# Designing a minibinder against an Actinomyces cysteine methyltransferase

The target is a cysteine methyltransferase from Actinomyces.

Target sequence: MHTLTPRLANAVARSREVLVDAAAHREVVTYGELSALIGGAVLPRHMGPLLHMLGHDCAARGEPQLPALVVNRSTGEVGTPDDAWAAPERAACWEHWARD

Starting binder: SLELRLVDDNGMELTMILTEDNSGDEPTYRMEMETRNLKTGRVLRSIHEYTDESDFAFNREEILSMPFPVDGEIITLAEYMARVQ

The predicted pose of the binder on its target:
Amino acid sequence: MHTLTPRLANAVARSREVLVDAAAHREVVTYGELSALIGGAVLPRHMGPLLHMLGHDCAARGEPQLPALVVNRSTGEVGTPDDAWAAPERAACWEHWARD
Amino acid sequence: SLELRLVDDNGMELTMILTEDNSGDEPTYRMEMETRNLKTGRVLRSIHEYTDESDFAFNREEILSMPFPVDGEIITLAEYMARVQ
């Protein structure tokens, strides 16, 4: 029987809450901001797998993928290098949660 | 390098390429991941690069330990890979 650890499962759930709120305000969030908003449970540079798991959860729910709202504006070290896929998905997130 | 493709029971395709490049002055590490919803065609794609081995190892262990519903059971990516060799 395999499940995420309680810490990681909580980090995924809290990240979803943060990103739903960001979507409702038509905002984006940096990796560092997201880490801080979930209480530092996962360092910014360790967020890749967590965000992909969140994306899988969004897709399973029939939702646009909230991780598209997470950006790296200041460092260029980690994140999505190809914005062509991300920009439409960000807009979909903003539209989906705008009336939530 | 490690390459993996998994399609879970929810129609989600994960593809992943983990690479260690030792050709330069210091080793560098790269994690390429793509999640595709096969029902809608929606894609989440990321490329992460690291210069710190412990950061790369943490992320590799984290993703390999993640559970996915495959063929009616919950298995980790590590277990999936062991089954397909």

All structures and binding outcomes here are computed predictions, not laboratory measurements.

## The binder's sheet and the target's His52 and His56

Problem: What does D8N, in the binder's first strand, do?

Solution: It ranks about the same, so the starting sequence remains the working design. Both Asp8 and Asn8 only graze the target's His56, suggesting that the charge matters little in this pose.

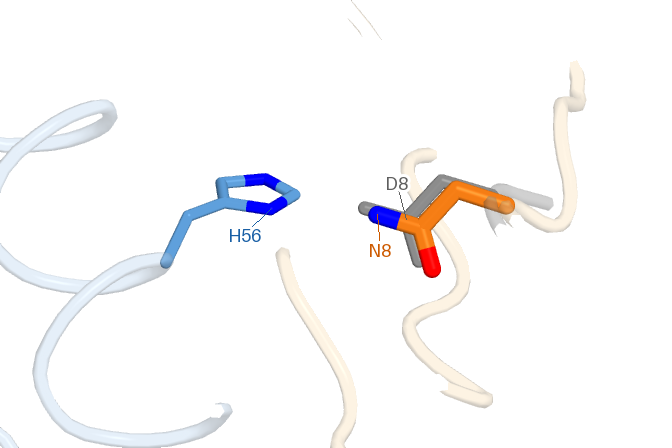
D8N beside the target's His56, with the old side chain gray, the new one orange and target residues blue. Here and below, any dashes link polar atoms that lie close in one sampled model; the text goes by what most predictions agree on, which may be fewer bonds.

Problem: How does M33L, in strand 3, fare?

Solution: It comes out ahead in the prediction and becomes the working design. Leu33 rests against the target's His52, as Met33 does, while binder Ile47 gains a backbone-to-backbone hydrogen bond with target Thr80. The less flexible leucine may help settle the sheet.

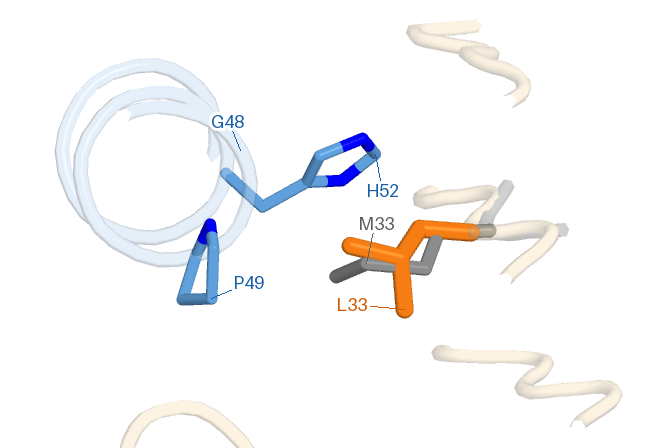
M33L with the target's Gly48, Pro49 and His52.

Problem: What follows from I47T, in strand 4?

Solution: The design is predicted to bind worse, so Ile47 stays. Its backbone hydrogen bond to the target's Thr80 gives way to faint contact with Gly79 and Thr80. The side chain may influence how this strand lies.

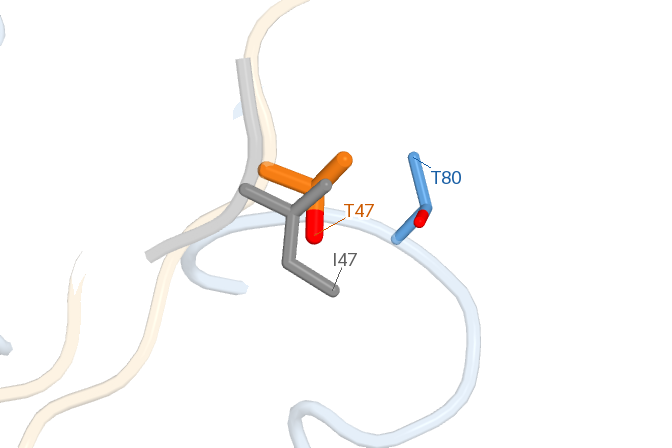
I47T near the target's Thr80.

Problem: What happens with T35A, in strand 3?

Solution: It ranks far lower and is dropped. Thr35 hydrogen-bonds to the target's His52, which alanine's methyl group cannot do. The variant cannot be placed reliably on the target, so that explanation is tentative.

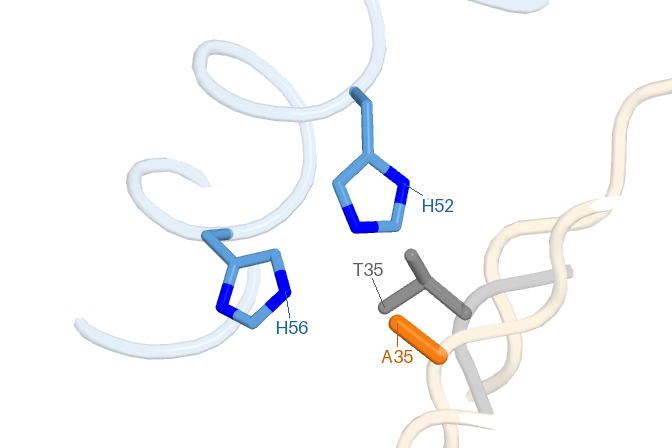
T35A with the target's His52 and His56.

Problem: How does L14F, in strand 2, compare?

Solution: This design is expected to be a stronger binder, and the swap is kept. Leu14 has no consistent partner, whereas Phe14 reaches the target's His52, probably thanks to its larger ring. Binder Leu44 and Met66 gain contacts with target Gly55 and His56, respectively, although binder Ser46 loses its hydrogen bond to His52.

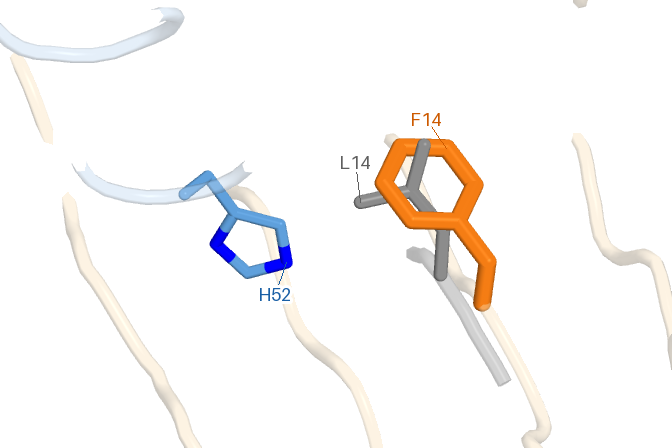
L14F beside the target's His52.

Problem: Does E34D, which shortens an acid in strand 3, matter?

Solution: It comes out behind in the prediction, and Glu34 stays. Either residue only brushes the target's His52, so contacts do not explain the result. Aspartate's generally poorer fit to strands is one possibility.

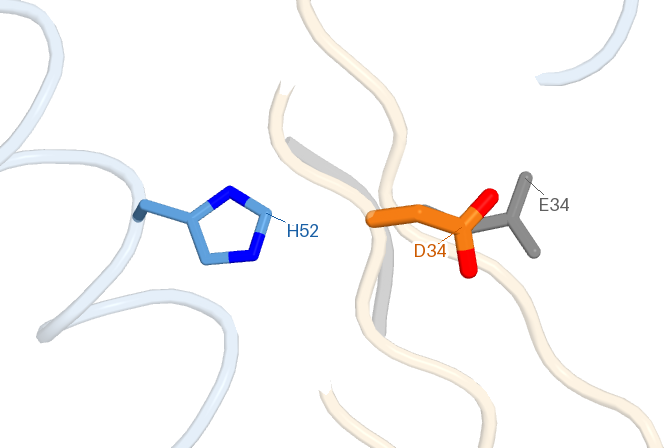
E34D near the target's His52.

Problem: What does T35Y do in the same strand?

Solution: The ranking is about level, and Thr35 is retained. Tyrosine gives up the hydrogen bond to the target's His52 but keeps contact with His56 and adds Ala59. Meanwhile, binder Ser46 regains its bond to His52. These gains may compensate, suggesting that position 35 can grip the target in more than one way.

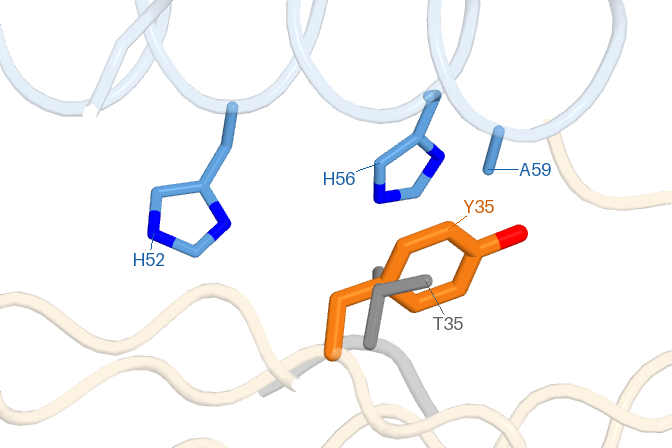
T35Y with the target's His52, His56 and Ala59.

## The binder's first helix and the interface edges

Problem: Where does I74V, in strand 6, land?

Solution: Predicted binding is essentially unchanged, and Ile74 stays. Isoleucine skims the target's Met1 and His2, while valine sits against Met1. Contact with a chain end, often a mobile region, may be worth little.

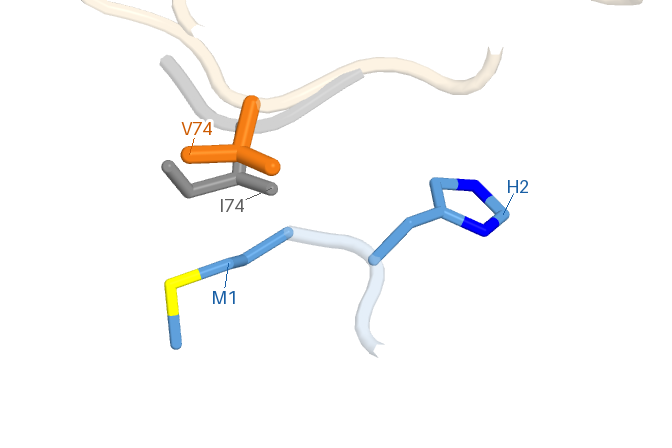
I74V by the target's Met1 and His2.

Problem: What is the effect of F58E, in helix 1?

Solution: The design is expected to be a much weaker binder and is discarded. Phe58 lies against the target's His46. Glu58 keeps that contact and adds a hydrogen bond, but binder Asp55 loses its own bond to the same histidine. A charged group seems a poor substitute for a broad aromatic face here.

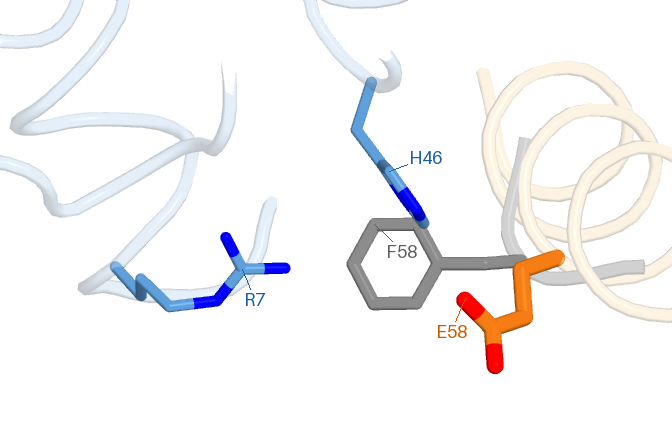
F58E with the target's Arg7 and His46.

Problem: How does N37D, in strand 3, perform?

Solution: It roughly ties with the working design and is not adopted. Asn37 has only a glancing contact with the target's Ala59, and Asp37 has no lasting one, so there appears to be little to lose.

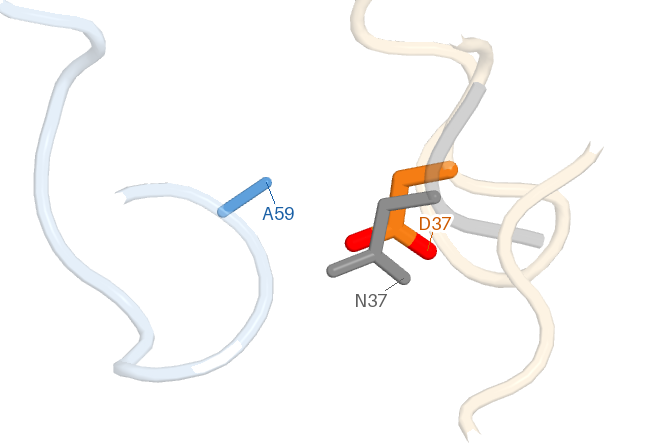
N37D near the target's Ala59.

Problem: What comes of E62Q, which removes a charge from helix 1?

Solution: The prediction hardly moves, so Glu62 remains. Glutamine loses the salt bridge to the target's Arg7 but still leans on Pro49. That salt bridge therefore looks dispensable.

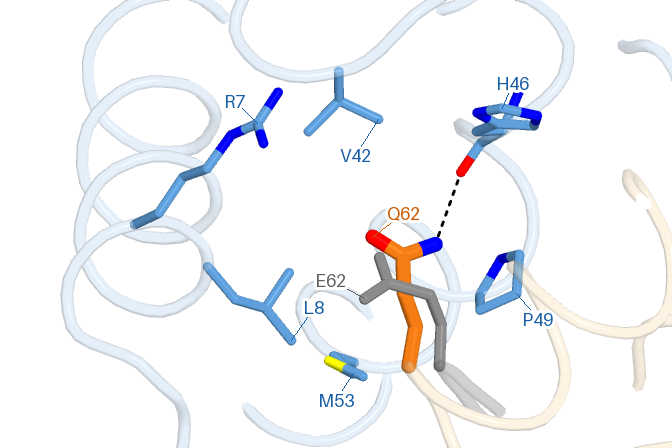
E62Q among target residues including Arg7 and Pro49.

## Strand 4 and the target's Gly48

Problem: How does H48Y, in strand 4, fare?

Solution: It ranks higher and joins the working design. Like histidine, the binder's Tyr48 lies against the target's Gly48, but it also hydrogen-bonds to that residue's backbone. Glycine has no side chain in the way, which plausibly suits a flat ring tipped with a hydroxyl. Binder Ser46 also bonds to target His52, and binder Asn37 to the backbone of target Ala59.

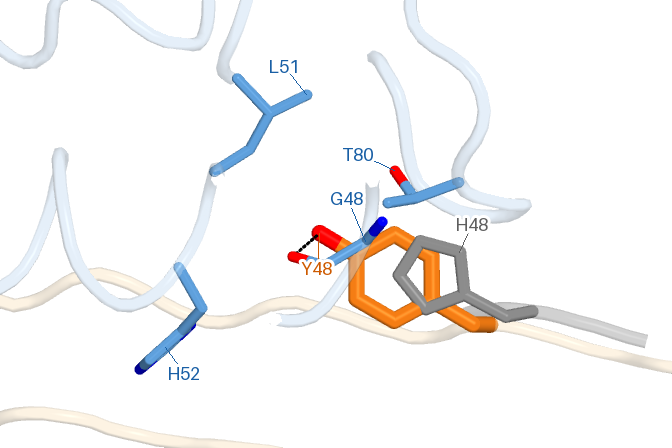
H48Y with the target's Gly48, Leu51, His52 and Thr80.

Problem: What about a small, branched residue there, with Y48V?

Solution: Valine is predicted to bind worse, so Tyr48 stays. It scarcely reaches the target's Gly48 and loses the hydrogen bond. It is probably too short to fill tyrosine's place.

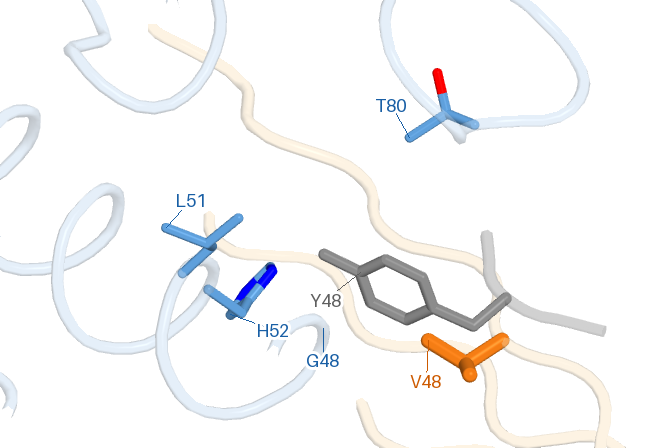
Y48V with the target's Gly48, Leu51, His52 and Thr80.

Problem: And a larger ring, with Y48W?

Solution: This design ranks lower and is set aside. Tryptophan touches the target's Tyr31, Arg45 and Met47 as well as Gly48, but lacks the hydrogen bond to the backbone. Wider contact apparently does not repay that loss and others along the sheet.

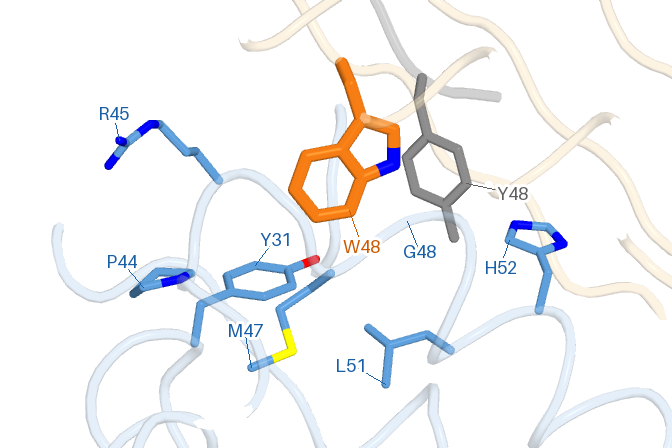
Y48W among target residues including Tyr31, Arg45, Met47 and Gly48.

Problem: How does a positive charge compare, with Y48K?

Solution: Lysine comes out behind in the prediction, leaving Tyr48 in place. Both the packing and the hydrogen bond at the target's Gly48 disappear. Lysine can donate hydrogen bonds, but its flexible, charged chain may prefer water.

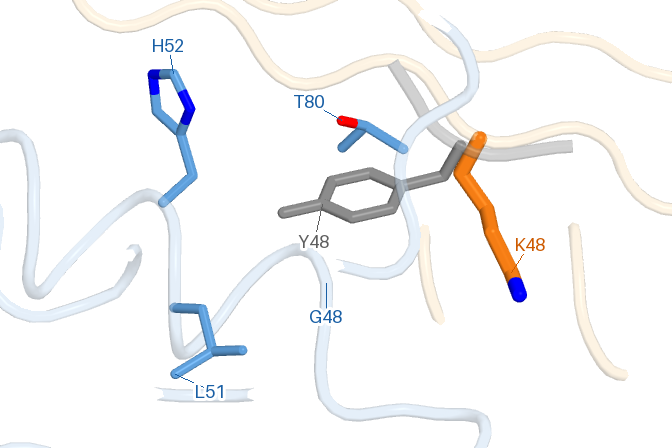
Y48K with the target's Gly48, Leu51, His52 and Thr80.

## Around the target's Pro49 to His56 stretch

Problem: What does M66T, in the loop after helix 1, do?

Solution: It is expected to be a weaker binder, and Met66 is retained. Methionine spans the target's Met53 and His56, whereas threonine touches only Met53, and the binder shifts position. A long, nonpolar side chain seems to suit this spot, though the movement makes the cause harder to isolate.

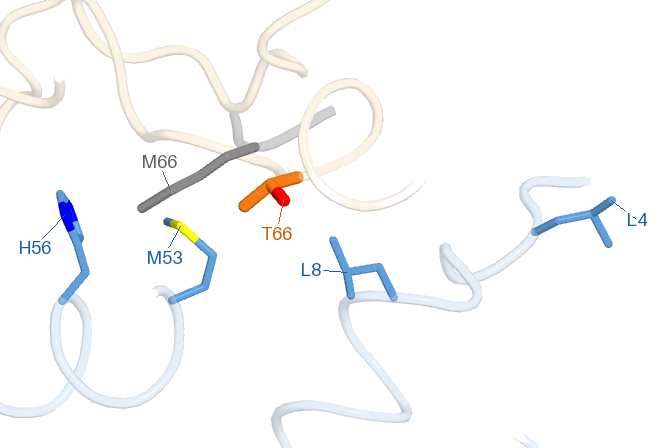
M66T with the target's Leu4, Leu8, Met53 and His56.

Problem: Where does E62D, in helix 1, rank?

Solution: It ranks far lower and is dropped. Glu62 rests on the target's Pro49, but Asp62 finds no stable partner. The binder moves, and its Asp55 and Phe58 lose contacts at the target's Arg45 and His46. Since glutamine is tolerated, the trouble may be a charge held on a shorter side chain near a nonpolar surface.

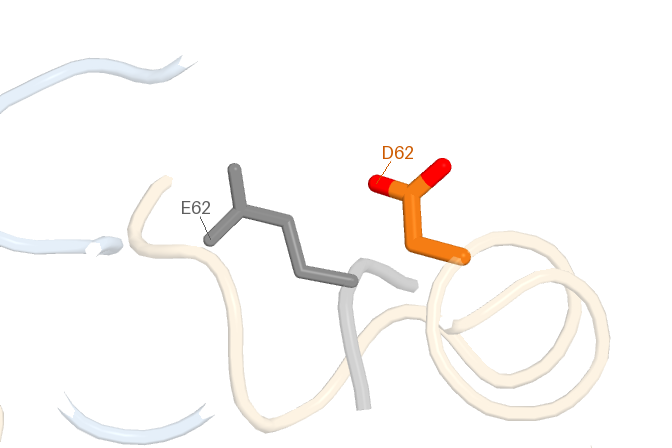
E62D, with the old binder laid onto the new pose and no target residue close enough to draw.

Problem: What does E34D do now that the working design carries Tyr48?

Solution: It falls far behind in the prediction, so Glu34 stays. Glutamate makes only slight contact with the target's His52, and the variant has no trustworthy pose from which to read contacts. An effect on the binder's own strand would fit both tests of this swap, but remains a guess.

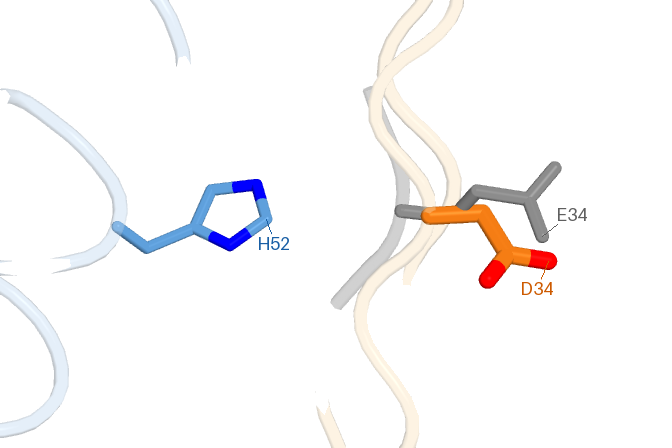
E34D near the target's His52, with the variant laid onto the earlier design's pose.

Problem: What happens with E62L, a nonpolar swap in helix 1?

Solution: It is predicted to bind better and becomes the working design. Position 62 trades the target's Pro49 for Val42 and Leu50 as the binder shifts. Binder Phe14 moves from target His52 to Met53, and binder Asp8 gains a hydrogen bond to target His56. Those secondary changes also appear with M66T, so leucine's fit against nonpolar neighbors is the likelier reason for the gain.

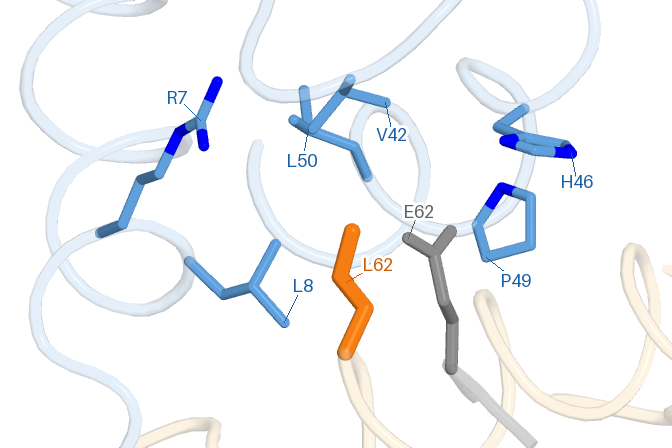
E62L among target residues including Val42, Pro49 and Leu50.

## What this target wants from a binder

The best design carries L14F+M33L+H48Y+E62L. It ranks far higher than the start, and its interface is predicted with confidence.

Final binder: SLELRLVDDNGMEFTMILTEDNSGDEPTYRMELETRNLKTGRVLRSIYEYTDESDFAFNRELILSMPFPVDGEIITLAEYMARVQ

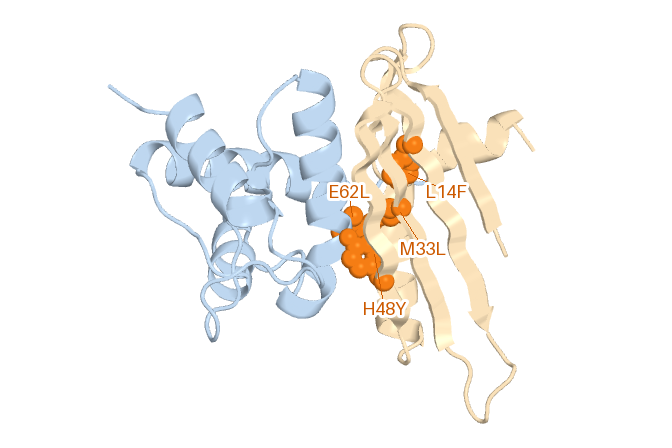
The whole final complex, with the target pale blue, the binder pale orange and side chains that differ from the start as orange spheres.

The predictions favor nonpolar cover for the target's Val42, Pro49, Leu50 and Met53. On the binder, that means an aromatic ring at 58, leucine at 62 and a long methionine at 66, joined by Phe14 and Leu33 from the sheet.

They also favor well-placed polar groups around that patch. Tyrosine leads the residues tried at binder position 48, and it alone hydrogen-bonds to the backbone of the target's Gly48. In the final model, binder Thr35 bonds to target His52 and His56, supported by binder Ser46 and Asp8, while binder Asp55 engages target Arg45 and His46. Position 35 accepts threonine or tyrosine, but fares badly with alanine.

The swaps to avoid, according to the predictions, are glutamate at 58, aspartate at 34 or 62, and threonine at 47 or 66. Extra contacts alone are a poor guide: Trp48 touches more of the target and Glu58 adds a hydrogen bond, yet both designs rank lower.